# Substitutions at a nanobody's interface with an EthD domain-containing protein

The target was an EthD domain-containing protein from Pseudonocardia.

Target sequence: MITRFGLAPRLPGLSIPAFQHHWREIHGPIIGVLPGIRRYWQNHAIPEALPWPGFDACSEFDAEDMAAFDAMFSTEHYLTEGQADERRFVDRSRGGAVFARRIGEAVPLLDGHVRMLSFLRGDPSVLAEALAQPERGGAAAAREAFARIPEVPGVFDAVEVLWFADPAAALAHLSSEAGERDRRELAGLVFGTERVLARVHVVV

Starting nanobody, numbered sequentially along the chain: QVQLVESGGGLVQPRGSLRLSCAASGFTIKYYAMSWYRQAPGKEREMVSTISGSGSTINYSDSVKGRFTISRDNAKNTVYLHMNSLKPEDTAVYYCNAVGEFWDPWGQGTQVTVSS

This is the structural model for those sequences.
């Protein structure tokens, strides 16, 4: 199982509500019929909750392997309808991806919860070991971690996801002693971090 | 930095042949479908051909089927377009592109001119 995070800013001049509506209601159904999808979640950023991370789209796919992703995005449907629709709401020239393996157990959708996704730059093997350590996430309801496949270059090298009951709990964690400890444990290993606080829309 | 560089364009007579190359750096093409597009003066950019990362799935536009052949050499991180039986309507700037959701790396293009 490989997880792909797809990241892109919205088109200039498109409002956040218009971007999120198109992505959810129009683009999601176009993409959700592609072969090989085991999971397709859209992480919809909560406006103004955190500083803008350089992207507005944060897609999350599971598929069996890299060959499954290759087949998925090589379909005539993606090459025509999928790509054409992306040009209507995202700036593909400023996008990127991360192909990653999950560290530890999968977390099912926690209905009503929000996700804080932290995208990390560093050595993916070093970050994989650091994120495998227990005792991270403080009072978060659940935690996920991912490390980039070293052979597949990407725009980030690891992803840590913390689930919270609401945005206030997520923000409180960032300012908490536990949040500071989490950041301190990564000090010297991380060359850059971008965060998004999001609600999941399930497509597949 | 991700970069795609096309080469091999030029002036050719009708029914002639050309081989275009697209050299990639900053990522490995092994895991990605790669495409050729073209844009003639005053026209929209159109897909010419796509080849999957494995090489097992190949698509051509109807206008080039039977005349153009796409191939890839993953060891050289390069994709090719062999163009045969060239026609004046094949005159365009040819662009290489890697296929991916929310990711659209393009080369700067190479000019192909088929003149009478």
């Amino acid at each position: 199982m490989i997880t792909r995070f797809g990241l892109a800013p919205r088109l200039p001049g498109l409002s956040i509500p218009a971007f999120q509506h198109h992505w959810r209601e129009i683009h999601g159904p176009i993409i959700g019929v592609l072969p090989g999808i085991r999971r397709y979640w859209q992480n919809h950023a909560i406006p103004e909750a955190l500083p803008w991370p350089g992207f507005d789209a944060c897609s999350e796919f599971d598929a069996e392997d890299m060959a499954a992703f290759d087949a998925m995005f090589s379909t005539e449907h993606y090459l025509t309808e999928g790509q054409a629709d992306e040009r209507r709401f995202v700036d593909r020239s400023r996008g990127g991806a991360v192909f990653a393996r999950r560290i530890g157990e999968a977390v099912p959708l926690l209905d009503g919860h929000v996700r804080m996704l932290s995208f990390l730059r560093g050595d993916p093997s070093v970050l994989a070991e650091a994120l495998a350590q227990p005792e991270r996430g403080g009072a978060a309801a659940a935690r996920e971690a991912f490390a980039r496949i070293p052979e597949v270059p990407g725009v980030f090298d690891a992803v840590e996801v913390l689930w919270f009951a609401d945005p206030a709990a997520a923000l409180a964690h960032l300012s908490s002693e536990a949040g500071e400890r989490d950041r301190r444990e990564l000090a010297g290993l991380v060359f850059g971090t971008e965060r998004v606080l999001a609600r999941v829309h399930v497509v597949v | 930095q991700v970069q795609l560089v096309e080469s091999g364009g030029g002036l050719v007579q009708p029914r002639g042949s050309l081989r275009l190359s697209c050299a990639a750096s900053g990522f490995t093409i092994k895991y990605y479908a790669m495409s050729w597009y073209r844009q003639a003066p005053g026209k929209e950019r159109e897909m010419v051909s796509t080849i999957s990362g494995s090489g097992s799935t190949i698509n051509y536009s109807d206008s080039v089927k039977g005349r153009f052949t796409i191939s890839r050499d993953n060891a050289k991180n390069t994709v090719y377009l062999h163009m045969n039986s060239l026609k004046p309507e094949d005159t365009a700037v040819y662009y290489c592109n890697a296929v991916g959701e929310f990711w659209d790396p393009w080369g700067q293009g190479t000019q192909v001119t088929v003149s009478s």

Every structure and binding outcome below was computed, and nothing was measured.

## The CDR loops and the target around Asp70 and Arg92

Trial 1 made T28V/Y31G/T50S in the starting design. In the binder's CDR1, Thr28 grazed target Glu151 and Tyr31 lay against Met66 and Val152, while CDR2 Thr50 met target Leu79. In this variant, predicted recognition of the target was far poorer than at the start. No reliable pose emerged. Losing the aromatic ring may have hurt, but the three substitutions were not separated.

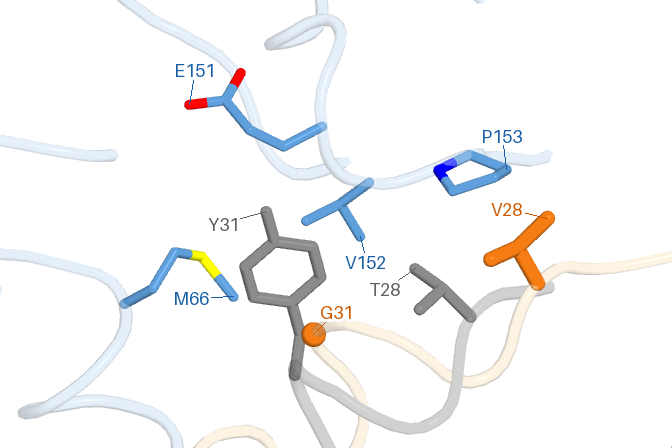
Y31G and T28V, with old side chains in gray, new ones in orange, and target Met66, Glu151, Val152 and Pro153 in blue. In every panel, a dashed line is a polar contact in that particular model; the text follows the consensus of the predictions, so the two can differ.

Trial 2 was G53W/F102Y/D104E. The backbone of CDR2 Gly53 hydrogen-bonded to target Asp70. In CDR3, Phe102 sat in a largely nonpolar target pocket including Leu7, Trp23, Ala57 and Val90, and Asp104 formed a salt bridge with target Arg92. The variant was predicted to perform far worse than the working design, still the starting sequence. Binder Trp53 leaned on target Met66 and Phe69, Tyr102 hydrogen-bonded to target Trp23, and Glu104 also reached target Arg87. These added contacts did not explain the drop.

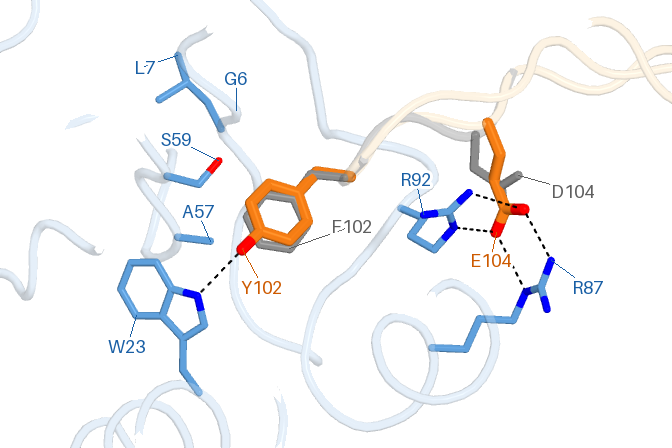
F102Y and D104E with target residues including Trp23, Ala57, Arg87 and Arg92.

Trial 3 tested S52H in CDR2, where serine lightly brushed target Asp70 and Ser74. This binder was a weaker predicted hit than the working design. His52 rested on target Ser74, and target Asp70 lost its hydrogen bond to the binder's Ser54 backbone while gaining one to Ala33. The larger ring probably shifted the local fit.

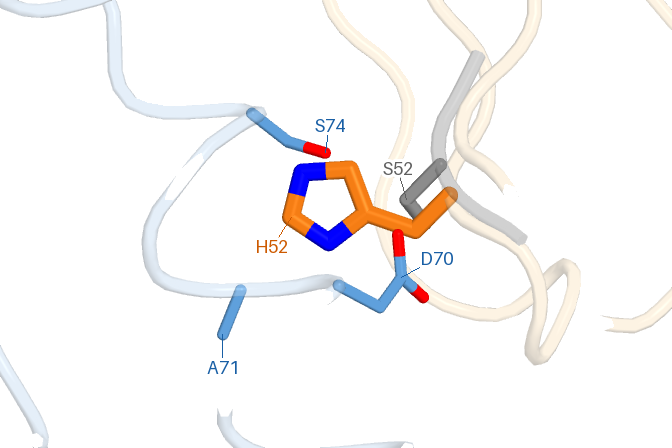
S52H beside target Asp70, Ala71 and Ser74.

Trial 4 introduced G100Y/D104V in CDR3. The Gly100 backbone hydrogen-bonded to target Tyr78 and Arg92, and binder Asp104 paired with the same arginine. Modelled recognition was poorer than in the working design. Tyr100 contacted target Arg4, Phe73 and Phe99 but lost the backbone bond to Arg92, and binder Val104 could not form a salt bridge. Both substitutions removed polar contacts with that arginine, a plausible cause.

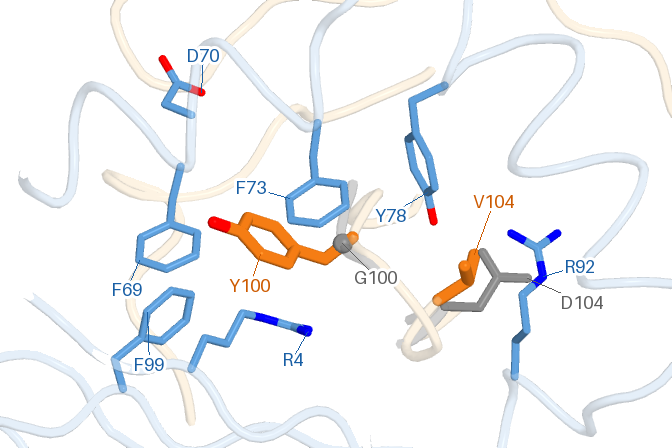
G100Y and D104V among target residues including Arg4, Phe73, Tyr78 and Arg92.

Trial 5 was E101F. This CDR3 glutamate formed a salt bridge with target Arg4, hydrogen-bonded to Ser59, lay against Phe61 and Phe73, and held Arg4 and Tyr78 through its backbone. Against the target, the variant was computed to perform far worse than the working design. It could not be placed with confidence. The site likely needed the carboxylate, since phenylalanine offers neither charge nor side-chain hydrogen bonds.

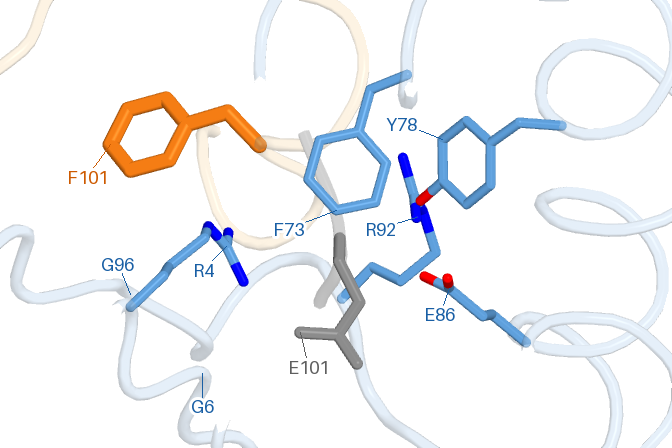
E101F laid onto the earlier design's pose, near target Arg4, Phe73, Tyr78 and Glu86.

Trial 6 took G53W alone, replacing the CDR2 glycine whose backbone bonded to target Asp70. The result was a far weaker predicted hit than the working design. Trp53 kept that bond, added another to target Asp70, and touched Met66 and Ala67, so lost contacts were not the explanation. The loop may have needed glycine's small size or backbone freedom. This substitution could by itself have accounted for trial 2.

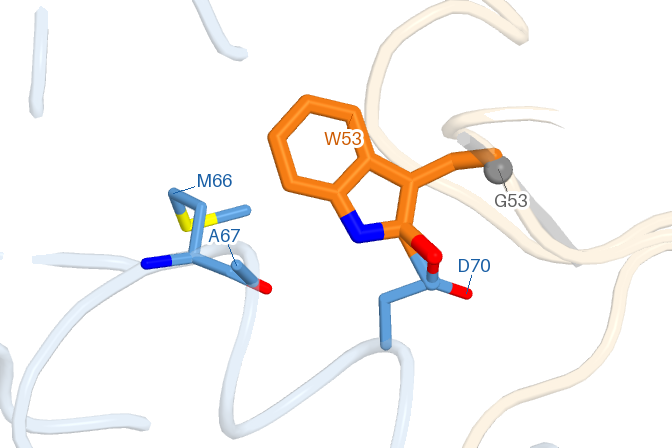
G53W next to target Met66, Ala67 and Asp70.

## CDR1, the target's helices and the base of CDR3

Trial 7 combined A33K/N59Y. CDR1 Ala33 made only slight contact with target Asp70 and Ser74, as did CDR2 Asn59 with target Ser74 and Leu79. Predicted recognition fell far below that of the working design. Lys33 reached target Ser74 and Leu79, while binder Tyr59 found no consistent partner. Binder Thr50, Val99 and Phe102 each lost some packing, suggesting that the added bulk unseated the nanobody.

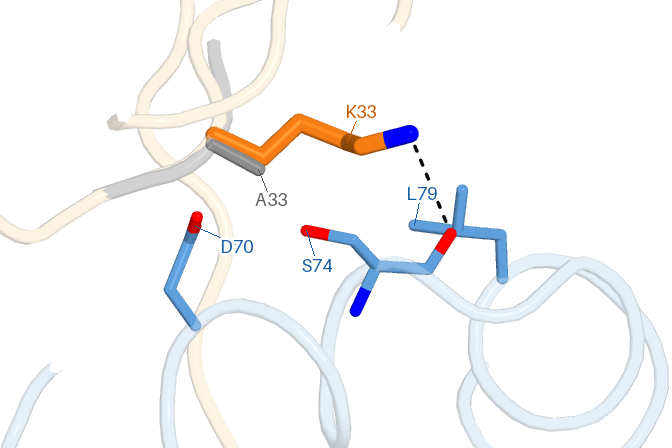
A33K with target Asp70, Ser74 and Leu79.

Trial 8 was Y32I/D104E. CDR1 Tyr32 rested on target Phe99, and CDR3 Asp104 paired with target Arg92. The variant was predicted to perform better than the working design and replaced it. Ile32 only grazed target Asp70, whereas binder Glu104 formed salt bridges with both target Arg87 and Arg92. Glutamate's extra reach was a plausible benefit, although neither substitution was tested alone.

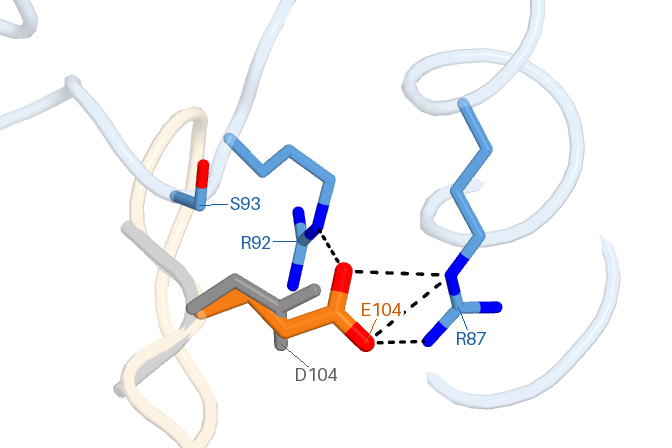
D104E with target Arg87, Arg92 and Ser93.

Trial 9 made A33P at the CDR1 alanine that skimmed target Asp70 and Ser74. This binder was a stronger predicted hit and became the working design. Pro33 nestled against target Asp70, Phe73 and Ser74. Its compact ring probably filled a shallow gap on the helix and may also have stiffened the loop.

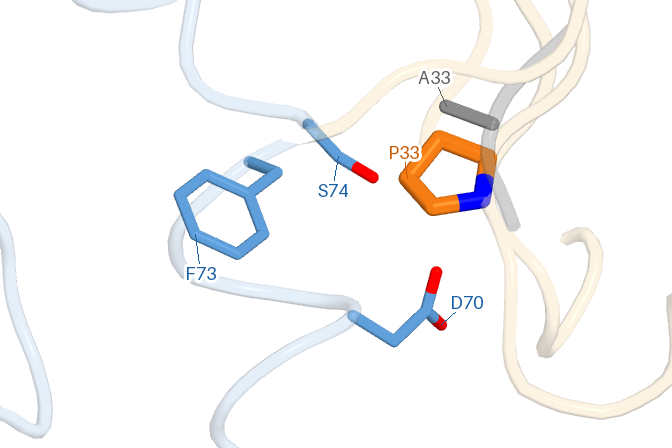
A33P beside target Asp70, Phe73 and Ser74.

Trial 10 tested T28P in CDR1, where threonine now touched target Glu151 and shared a backbone hydrogen bond with it. Predicted recognition was about equal to that of the working design, which was kept. Pro28 lost the bond and only brushed target Glu151 and Pro153. Either that bond mattered little or proline's rigidity made up for it.

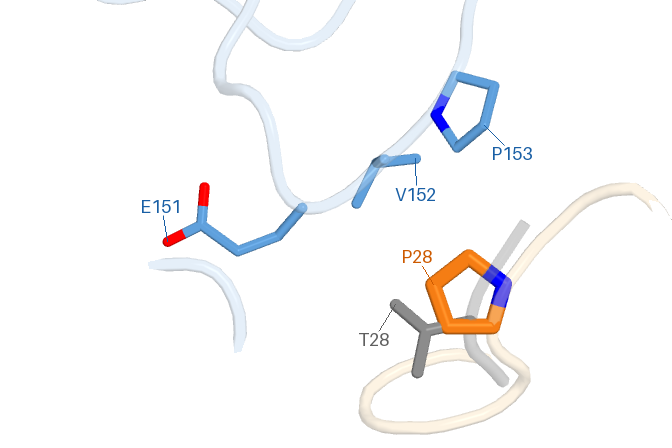
T28P near target Glu151, Val152 and Pro153.

Trial 11 was P33Y/T50S/G53A. Binder Pro33 sat on target Asp70, Phe73 and Ser74, while CDR2 Thr50 and Gly53 met target Leu79 and Asp70, respectively. The variant was modelled as performing far worse than the working design. Tyr33 contacted target Ser74 and Leu79, and binder Ala53 kept the bond to Asp70, but binder Ser50 and Val99 both lost hold of target Leu79. Binder Glu101 also came near the like-charged target Glu86. As in trial 7, bulk at position 33 may have displaced the interface.

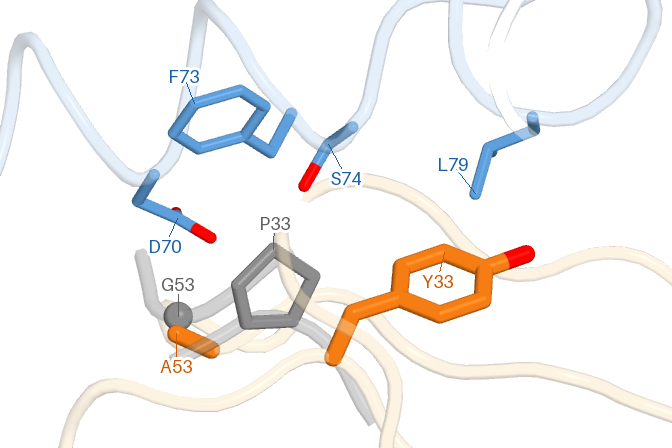
P33Y and G53A with target Asp70, Phe73, Ser74 and Leu79.

Trial 12 introduced W103M/E104D in CDR3. Trp103 lay against target Gly96 and Pro153, and binder Glu104 bridged target Arg87 and Arg92. This binder was a far weaker predicted hit than the working design. Met103 still touched target Gly96, and binder Asp104 reached both arginines, so reach alone could not explain the results at position 104. Binder Phe102 lost contact with target Trp23 and Phe89, hinting that the neighbouring tryptophan had helped shape the loop.

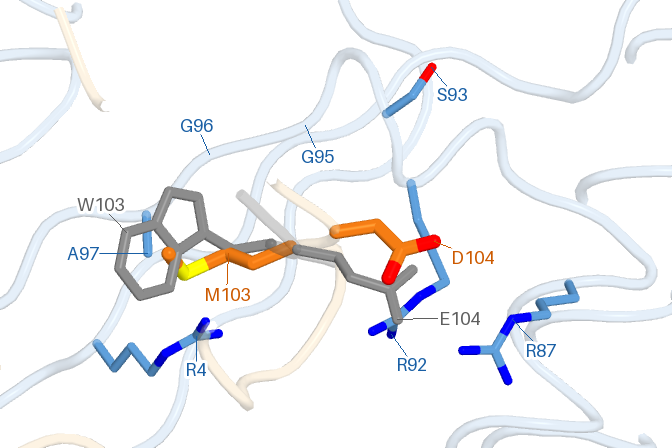
E104D and W103M with target residues including Arg87, Arg92 and Gly96.

## The target's Glu151 loop, the CDR2 edge and the CDR3 pocket

Trial 13 combined T28S/Y31R/G53L. Binder Thr28 bonded to target Glu151, Tyr31 covered target Met66, and the Gly53 backbone held target Asp70. Predicted recognition was far poorer than in the working design, and no dependable pose was found. A charge beside the nonpolar methionine and bulk at binder position 53 were both plausible causes.

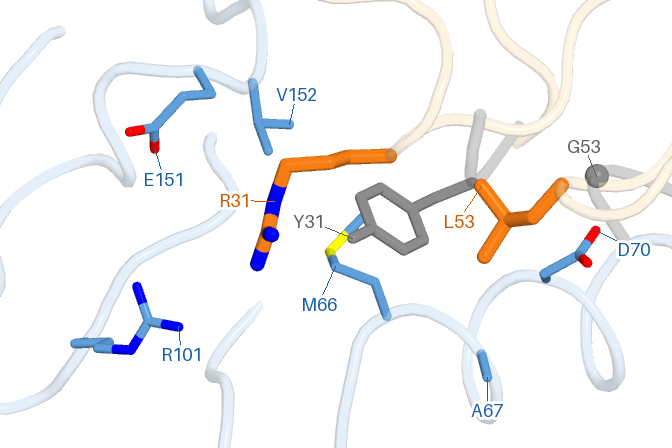
Y31R and G53L with target residues including Met66, Asp70, Glu151 and Val152.

Trial 14 was T28P/I32Y/S54D. In CDR1, Thr28 bonded to target Glu151 and Ile32 now touched target Pro153, while the CDR2 Ser54 backbone bonded to target Asp70. The variant was predicted to outperform the working design, and all three substitutions were carried forward. Pro28 settled on target Pro153, the restored Tyr32 regained target Phe99, and binder Tyr31 picked up target Glu151. Binder Asp54 lost the backbone bond and sat near target Asp70, normally a repulsive pairing. Better CDR1 packing may have outweighed this, but no single substitution could be credited, and T28P alone had been neutral.

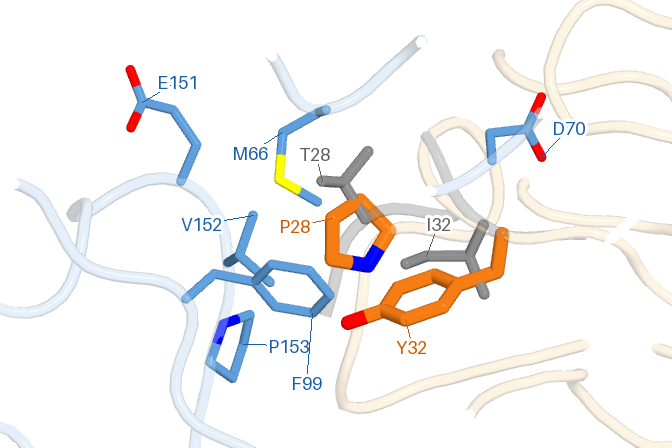
I32Y and T28P with target residues including Phe99, Glu151 and Pro153.

Trial 15 made T57V in CDR2, where threonine rested on target Ser74. The predicted hit was comparable to the working design, which stayed unchanged. The similarly sized Val57 only skimmed that serine, suggesting that the threonine hydroxyl contributed little.

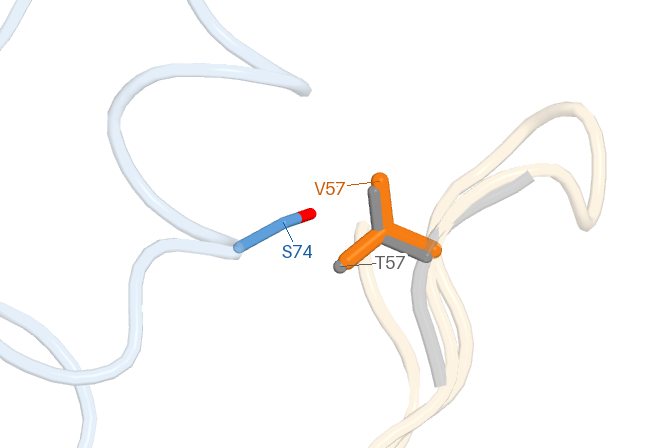
T57V beside target Ser74.

Trial 16 was P33L/F102Y. Binder Pro33 sat on target Asp70, Phe73 and Ser74, and binder Phe102 filled the pocket around target Leu7, Ala57 and Val90. Computed recognition was far poorer than in the working design. Leu33 contacted target Ser74 and Leu79 while binder Thr50 lost Leu79, echoing the lysine and tyrosine variants at position 33. Binder Tyr102 again hydrogen-bonded to target Trp23. Leucine was probably too large, though burying the new hydroxyl may also have carried a cost.

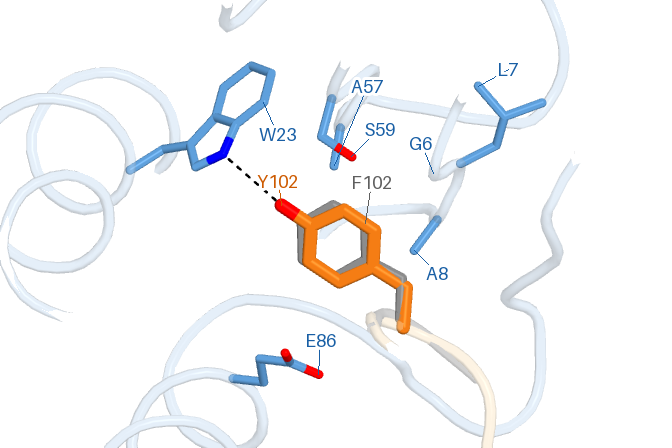
F102Y among target residues including Leu7, Trp23, Ala57 and Ser59.

Trial 17 introduced Y31F/S56I. CDR1 Tyr31 lay against target Met66, Glu151 and Val152, while CDR2 Ser56 had no consistent partner. The variant was predicted to perform on par with the working design and was not adopted. Phe31 kept the same contacts, Ile56 stayed clear of the target, and binder Asn59 gained a hydrogen bond to the target's Ser74 backbone. The ring at position 31 seemed to matter more than its hydroxyl.

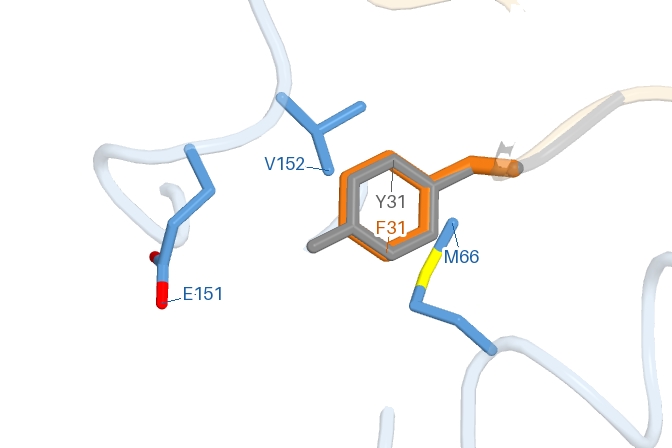
Y31F with target Met66, Glu151 and Val152.

## The interface as a whole

The best design came from trial 14 and differed from the start by T28P/A33P/S54D/D104E. It was predicted to be far better than the starting nanobody, with a confidently modelled interface.

Final sequence: QVQLVESGGGLVQPRGSLRLSCAASGFPIKYYPMSWYRQAPGKEREMVSTISGDGSTINYSDSVKGRFTISRDNAKNTVYLHMNSLKPEDTAVYYCNAVGEFWEPWGQGTQVTVSS

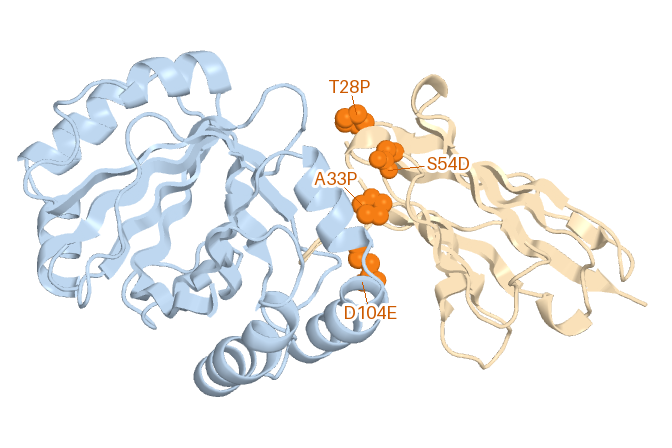
The whole final complex, with the target in pale blue, the binder in pale orange, and side chains that differ from the start as orange spheres.

The predictions favored an interface built around the binder's CDR3, with Gly100 making backbone hydrogen bonds, Glu101 meeting target Arg4 and Ser59, and Phe102 filling the nonpolar pocket. They also favored keeping binder Trp103 and an acid at 104, glutamate in the best design, facing target Arg87 and Arg92. Of these positions, only 101 was tested alone.

In CDR1 and CDR2, they favored a compact proline at 33 against the target helix and glycine at 53 beside target Asp70. An aromatic ring at binder position 31 suited target Met66, and Thr50 stayed against target Leu79. Binder positions 28, 32, 54, 56 and 57 tolerated some change.

The predictions argued against bulk at binder positions 52 and 53 and against replacing Glu101 with a nonpolar ring. Less directly, they disfavored large side chains at 33 or 100, tyrosine at 102, and giving up polar contacts with target Arg92, even when the substitutions added new contacts.